Scientist: Let's begin with the two sequences. The target, a cupin-fold WbuC protein from Magnetospirillum gryphiswaldense, is this: MVPPMKTVTHATLADLAAEAAAAPRRRKNRNLHEHLDDPIQRLLNALEPGTYIRPHRHPDGVWELFTLLSGACSILVFDAQGVVTQRVDLAQDGTLAAEIPAGAWHGVVARRPGTVVIEVKPGPYVPGSFAAWAPEEGSDGAATCLDWLQRAQVGESFGHD
Scientist: The starting binder, a 90-residue helical minibinder, is this: MSAEELKAQLAAVRAQAEAAGSSSPQLERARESMLELAESILRHAGGNERYRRRVEQIQQAIQGMTDDQLIAYEDNLLEYLEQIVERLEQ

Structure prediction before any mutation:
Amino acid sequence: MVPPMKTVTHATLADLAAEAAAAPRRRKNRNLHEHLDDPIQRLLNALEPGTYIRPHRHPDGVWELFTLLSGACSILVFDAQGVVTQRVDLAQDGTLAAEIPAGAWHGVVARRPGTVVIEVKPGPYVPGSFAAWAPEEGSDGAATCLDWLQRAQVGESFGHD
Amino acid sequence: MSAEELKAQLAAVRAQAEAAGSSSPQLERARESMLELAESILRHAGGNERYRRRVEQIQQAIQGMTDDQLIAYEDNLLEYLEQIVERLEQ
Repeated sequence: MVPPMKTVTHATLADLAAEAAAAPRRRKNRNLHEHLDDPIQRLLNALEPGTYIRPHRHPDGVWELFTLLSGACSILVFDAQGVVTQRVDLAQDGTLAAEIPAGAWHGVVARRPGTVVIEVKPGPYVPGSFAAWAPEEGSDGAATCLDWLQRAQVGESFGHD
Repeated sequence: MSAEELKAQLAAVRAQAEAAGSSSPQLERARESMLELAESILRHAGGNERYRRRVEQIQQAIQGMTDDQLIAYEDNLLEYLEQIVERLEQ
């Protein structure tokens, strides 16, 4: 018997966004794939502007395609020293999707409440490496870094602007 | 352990993990509870090879993560376990 198609509706987005808004970390993911070792990983990520995703990179050929489903978010790419080399703003009336190249140091921030993206990336699941210049999630410096990520432009680095 | 008891355990572990923040002792307690939940799932699955392998991979990931990684990825790990529990109800 063929399993039913997995669907993402406007209600899916609203429910997940509400979960993110209620969560202490102010974000919530929802996997569409089933296994850690699925060769293609697909997930929804609901992000509130208050969530701090520590800048990081994935090893060994892991690109990440981000597609905006609701709200607005920004993707930043950094060099090894933490200088912003690219910034792409995703918006419903602008750029809809961006792919983070494999090996890139990157950050993601939500610019509006109710932001939900769908992410596609190769598997298997491997935790990322965090940028040494970026504060730990939950630390005293995290809020300051999040504020900086919201506004950082190409050529800037954390603590030098 | 019944499916209802697994669901209750999962909800309690999720709440504990979410409350831990960056506190190393609280994170360690959350890690232990996640591993206990995984063991409970294995016992409920009764040796089913499909679920055993999946749960063991998740256990290995939880055990190998640093505190920073656990903070960042615990929601994903718990979601994998939740999906298995939902399947075991069927």

Scientist: What does the site look like?

Colleague: Strands and loops of the target, with mixed chemistry. Arg25, Lys28 and Arg30 bring positive charge, while Glu34, Asp37, Glu136 and Glu137 bring negative charge. Leu36, Tyr125, Pro127 and Phe130 offer greasy surface. The binder meets them mostly with helix 4, helped by helices 1 and 3 and nearby loops. Everything we say about structure or binding is the output of computation, and none of it has been tested at the bench.

Scientist: Step 1 combines D68E and Q69R, near the start of helix 4. In the template, binder Asp68 pairs with the target's Arg54 and sits against Phe130 and Glu136, while binder Gln69 rests on Pro127. What happens?

Colleague: Predicted binding is much weaker, so the template stays as it is. The model finds no pose it trusts, which leaves no new contacts to read. One possible reason is that the longer side chains fit poorly here, but the two mutations can't be separated.

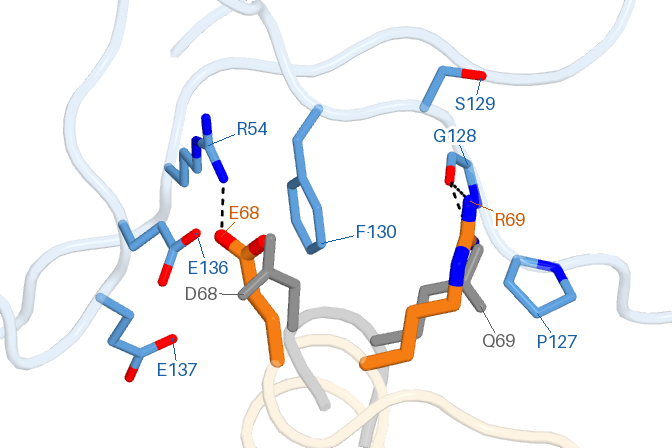
Close-up of D68E and Q69R, old side chains gray and new ones orange, with target residues including Arg54, Pro127 and Glu136 in blue. Throughout, dashed lines are the polar contacts of just the one model drawn; the description keeps to bonds found in a majority of the models.

Scientist: Step 2 pairs Q57R on helix 3 with Q83N on helix 4. Binder Gln57 hydrogen-bonds to the target's Asp37, and binder Gln83 to the backbone of Asn31.

Colleague: This time predicted binding is stronger, and both mutations enter the template. Arg57 forms a salt bridge with the target's Asp37, lies against Leu36 and reaches the backbone of Tyr125. Asn83 has no steady contact. Opposite charges at Asp37 probably help, though the pair was only tried together.

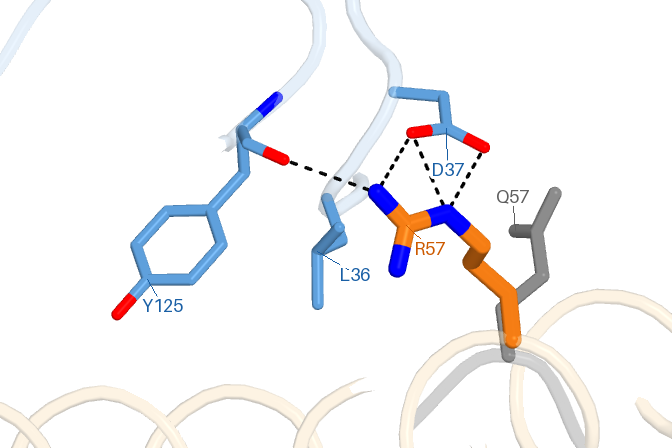
Close-up of Q57R, with the target's Leu36, Asp37 and Tyr125.

Scientist: Step 3 is S22N, in the loop after helix 1. Binder Ser22 has only slight contact with the target's Glu137 and Gly138. Does asparagine change much?

Colleague: It makes predicted binding stronger, so Asn22 is carried forward. Its side chain hydrogen-bonds to the backbone of the target's Gly138 and rests against that residue. Asparagine is larger than serine and still polar, which likely lets it make more of this loop.

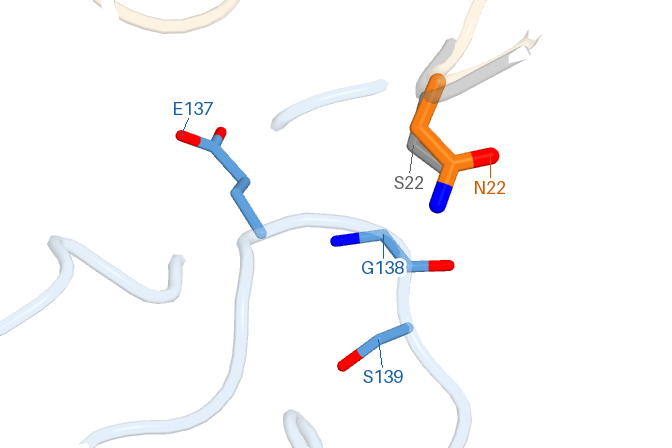
Close-up of S22N, with the target's Glu137, Gly138 and Ser139.

Scientist: Step 4 joins E18D on helix 1 with R57Q on helix 3. Binder Glu18 sits on the target's Pro24; binder Arg57 has the contacts you just described with Leu36, Asp37 and Tyr125.

Colleague: Predicted binding is weaker, and the template keeps Glu18 and Arg57. Asp18 still touches Pro24, but Gln57 retains only a hydrogen bond to Asp37. The lost salt bridge is a plausible cause, though E18D came along and can't be ruled out.

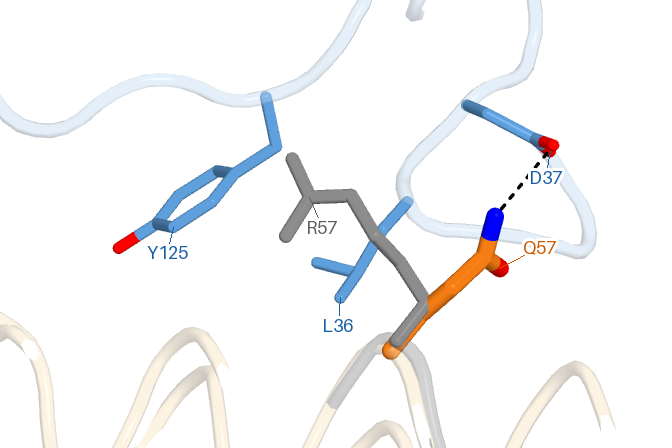
Close-up of R57Q, with the target's Leu36, Asp37 and Tyr125.

Scientist: Step 5 changes two helix 4 positions, N76Y and Y80M. Binder Asn76 hydrogen-bonds to the target's Asn29 and Asn31. Binder Tyr80 hydrogen-bonds to Asn31 and His33, and covers the stretch from His33 to Leu36.

Colleague: With both in place, predicted binding is stronger, and the template takes them on. Tyr76 lies against the target's Asn31, His33, Leu36 and Tyr125, with hydrogen bonds to His33 and Gln41. Met80 loses Tyr80's hydrogen bonds but covers the same surface. The large aromatic ring at 76 probably adds contact area; the split between the two mutations is unknown.

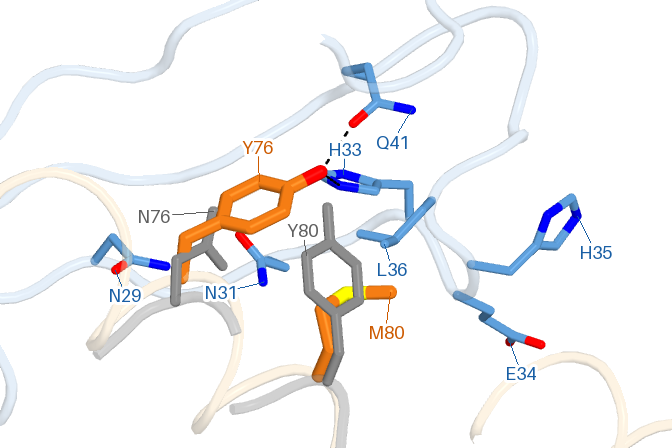
Close-up of N76Y and Y80M, with target residues including Asn31, His33, Leu36 and Gln41.

Scientist: Step 6 is E79S, also on helix 4. Binder Glu79 touches the target's Arg30 and Asn31 and hydrogen-bonds to Asn31, through both its side chain and its backbone.

Colleague: Predicted binding is about the same, so Glu79 remains. Ser79 keeps the hydrogen bond to Asn31's backbone but no longer touches Arg30. Serine is smaller yet still polar, which may be enough here.

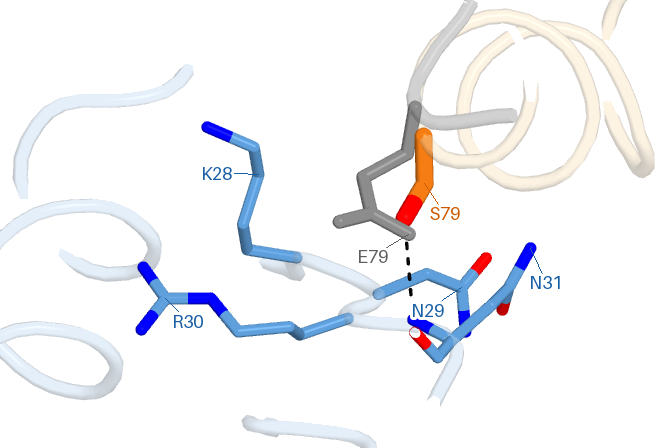
Close-up of E79S, with the target's Lys28, Asn29, Arg30 and Asn31.

Scientist: Step 7 trims the new methionine: M80A. Binder Met80 covers the target's Asn31, His33, Glu34, His35 and Leu36.

Colleague: Predicted binding is weaker, and Met80 stays. Ala80 only grazes Asn31 and Leu36. The short side chain likely leaves too much of that surface uncovered.

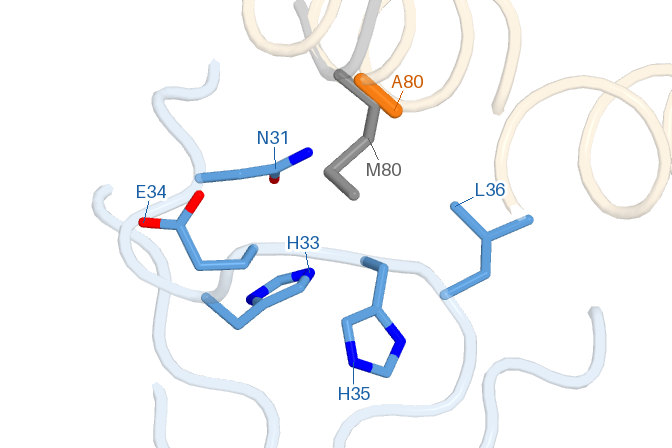
Close-up of M80A, with target residues from Asn31 to Leu36.

Scientist: Step 8 puts M65L, in the loop before helix 4, together with E74S on the helix. Binder Met65 touches the target's Tyr125, and binder Glu74 has a salt bridge with Arg25.

Colleague: There is no real change in predicted binding, and neither mutation is kept. Leu65 sits on the target's Pro127 instead of Tyr125, and Ser74 has no steady contact. Leucine is nonpolar like methionine, which may explain part of the tolerance. The salt bridge to Arg25 doesn't look critical, unless one mutation hides the other's effect.

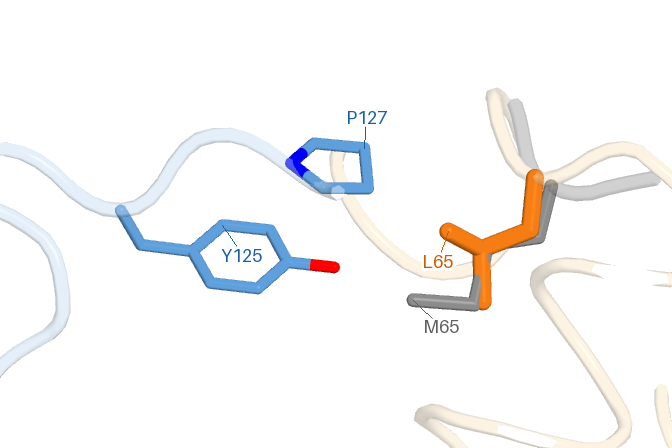
Close-up of M65L, with the target's Tyr125 and Pro127.

Scientist: Step 9 returns to position 80 with M80L. The methionine's contacts are as before, Asn31 through Leu36 on the target.

Colleague: Predicted binding barely moves, so the template still has Met80. Leu80 touches the target's Asn31, His35 and Leu36, but not His33 or Glu34. Leucine is also sizeable and nonpolar, which is probably why it can stand in.

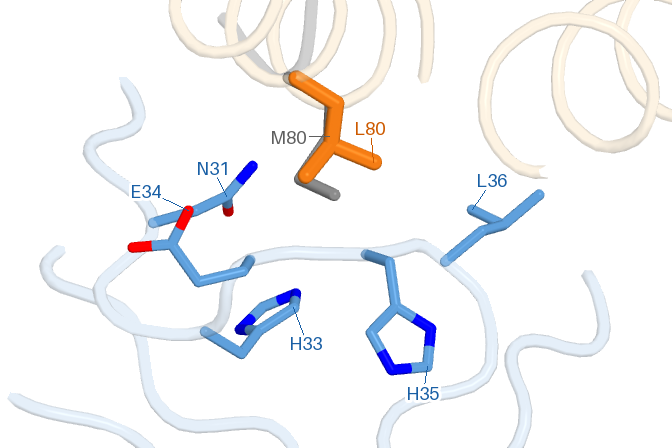
Close-up of M80L, with target residues from Asn31 to Leu36.

Scientist: Step 10 is I71A with R87Q, at opposite ends of helix 4. Binder Ile71 sits against the target's Arg25 and Glu137. Binder Arg87 pairs with Glu34, though it lies near the like-charged Lys6.

Colleague: Predicted binding is weaker, and both original residues stay. Ala71 keeps only a backbone hydrogen bond to Arg25, and Gln87 has little contact with Glu34. Lost bulk and lost charge could each contribute; this step can't say which matters more.

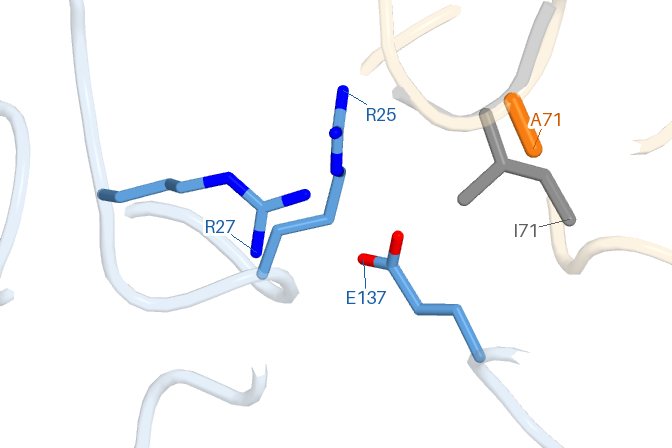
Close-up of I71A, with the target's Arg25, Arg27 and Glu137.

Scientist: Step 11 is Y73D, on helix 4. Binder Tyr73 rests on the target's Tyr125 and Pro127 and hydrogen-bonds to the backbone of Gly128. What does a small acid do there?

Colleague: Predicted binding is stronger, and Asp73 becomes part of the template. It touches the target's Tyr125 and hydrogen-bonds to it. Binder Met65 now also reaches Pro127, and binder Gln69 bonds to Gly128's backbone. Perhaps the smaller residue lets these neighbors take over, but the contacts don't fully explain the gain.

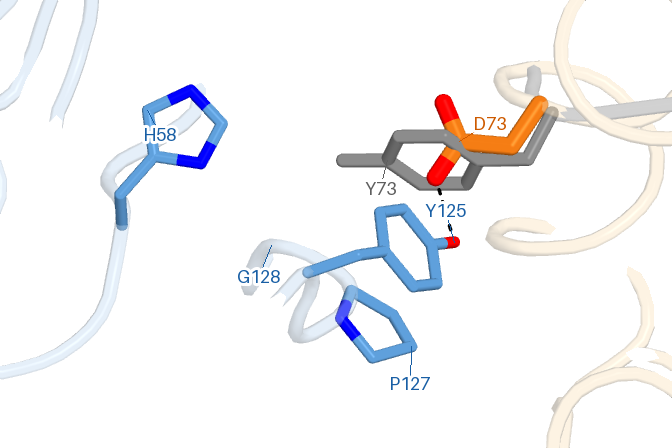
Close-up of Y73D, with the target's His58, Tyr125, Pro127 and Gly128.

Scientist: Step 12 tests M65L alone. In this template, binder Met65 touches both Tyr125 and Pro127 of the target.

Colleague: Again predicted binding is roughly level, and Met65 stays. Leu65 holds on to Pro127 but loses Tyr125, which binder Ala61 now touches. One nonpolar side chain seems able to replace the other.

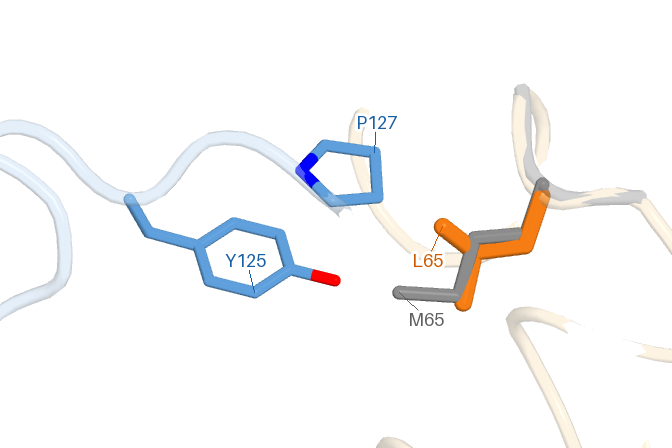
Close-up of M65L in the later template, with the target's Tyr125 and Pro127.

Scientist: Step 13 is R14D on helix 1. Binder Arg14 lies close to the target's Lys28, positive against positive.

Colleague: Even so, predicted binding is weaker with aspartate, and Arg14 is retained. Asp14 does form a salt bridge with Lys28, so local charge would suggest the opposite result. The contacts don't explain it.

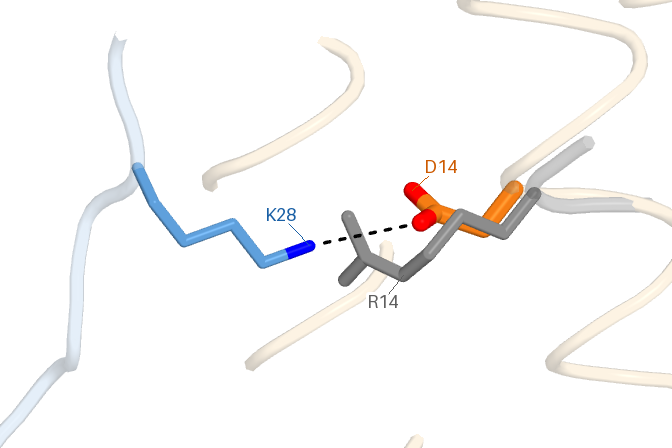
Close-up of R14D, with the target's Lys28.

Scientist: Step 14 combines L77K and R87Y on helix 4. Binder Leu77 sits against the target's Leu36, and binder Arg87 still pairs with Glu34.

Colleague: Predicted binding is much weaker, and the template is unchanged. Lys77 moves to the target's Tyr125, with a hydrogen bond, while Tyr87 touches Glu34 without a salt bridge. Losing the nonpolar contact with Leu36 and the charge pair may both hurt, but the two aren't separated.

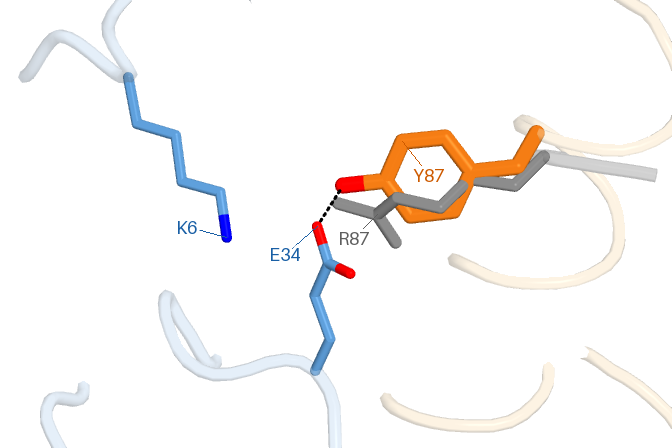
Close-up of R87Y, with the target's Lys6 and Glu34.

Scientist: Step 15 is D68S, back at the start of helix 4. Binder Asp68 pairs with the target's Arg54 and touches Phe130, but sits close to the like-charged Glu136.

Colleague: Predicted binding is about the same, so Asp68 stays. Ser68 hydrogen-bonds to the target's Arg54 and Glu136 and still touches Phe130. Perhaps losing the salt bridge is offset by easing the repulsion from Glu136.

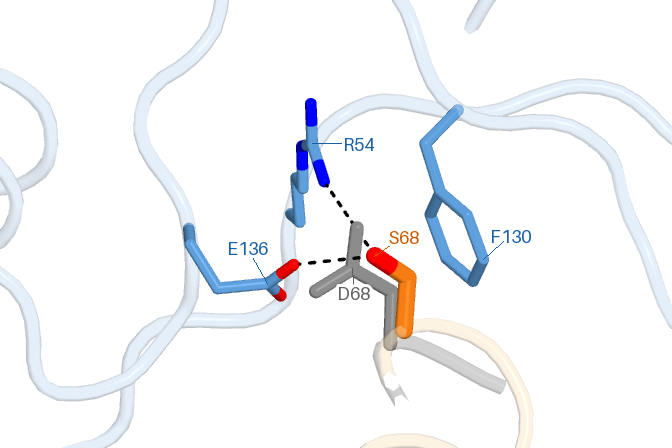
Close-up of D68S, with the target's Arg54, Phe130 and Glu136.

Scientist: So which design comes out best?

Colleague: The template after Y73D, which also carries S22N, Q57R, N76Y, Y80M and Q83N. Its predicted binding is much stronger than the starting design's. The sequence is: MSAEELKAQLAAVRAQAEAAGNSSPQLERARESMLELAESILRHAGGNERYRRRVERIQQAIQGMTDDQLIADEDYLLEMLENIVERLEQ

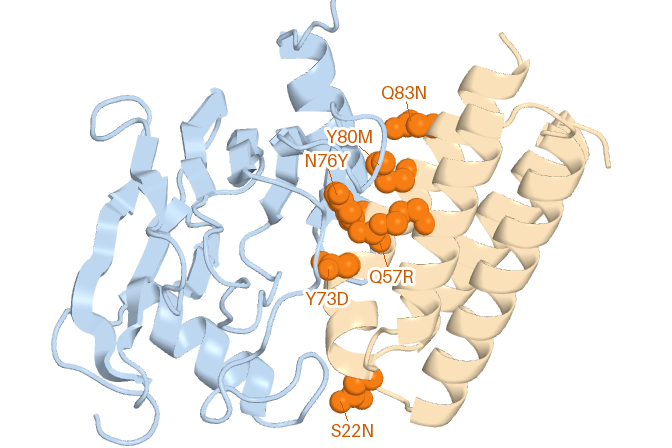
The whole final complex, target pale blue and binder pale orange, with the side chains that differ from the start as orange spheres.

Scientist: What does this target want from a binder?

Colleague: The predictions favor a helix 4 that covers the strand from Asn31 to Leu36. Position 80 needs a sizeable nonpolar side chain: methionine and leucine do equally well, and alanine falls short. Tyrosine suits 76, though it arrived with Y80M. Position 65 accepts methionine or leucine beside Pro127.

Around that core, polar groups should match their neighbors. Arginine at 57 suits Asp37, asparagine at 22 suits the Gly138 loop, and aspartate at 73 suits Tyr125. Positions 68 and 79 tolerate serine, so their acids aren't essential.

As for what to avoid, the predictions disfavor shrinking 80 or putting aspartate at 14, the latter for reasons unclear. More tentatively, because the mutations came in pairs, they favor keeping Ile71, Leu77 and Arg87, and avoiding the longer D68E and Q69R combination.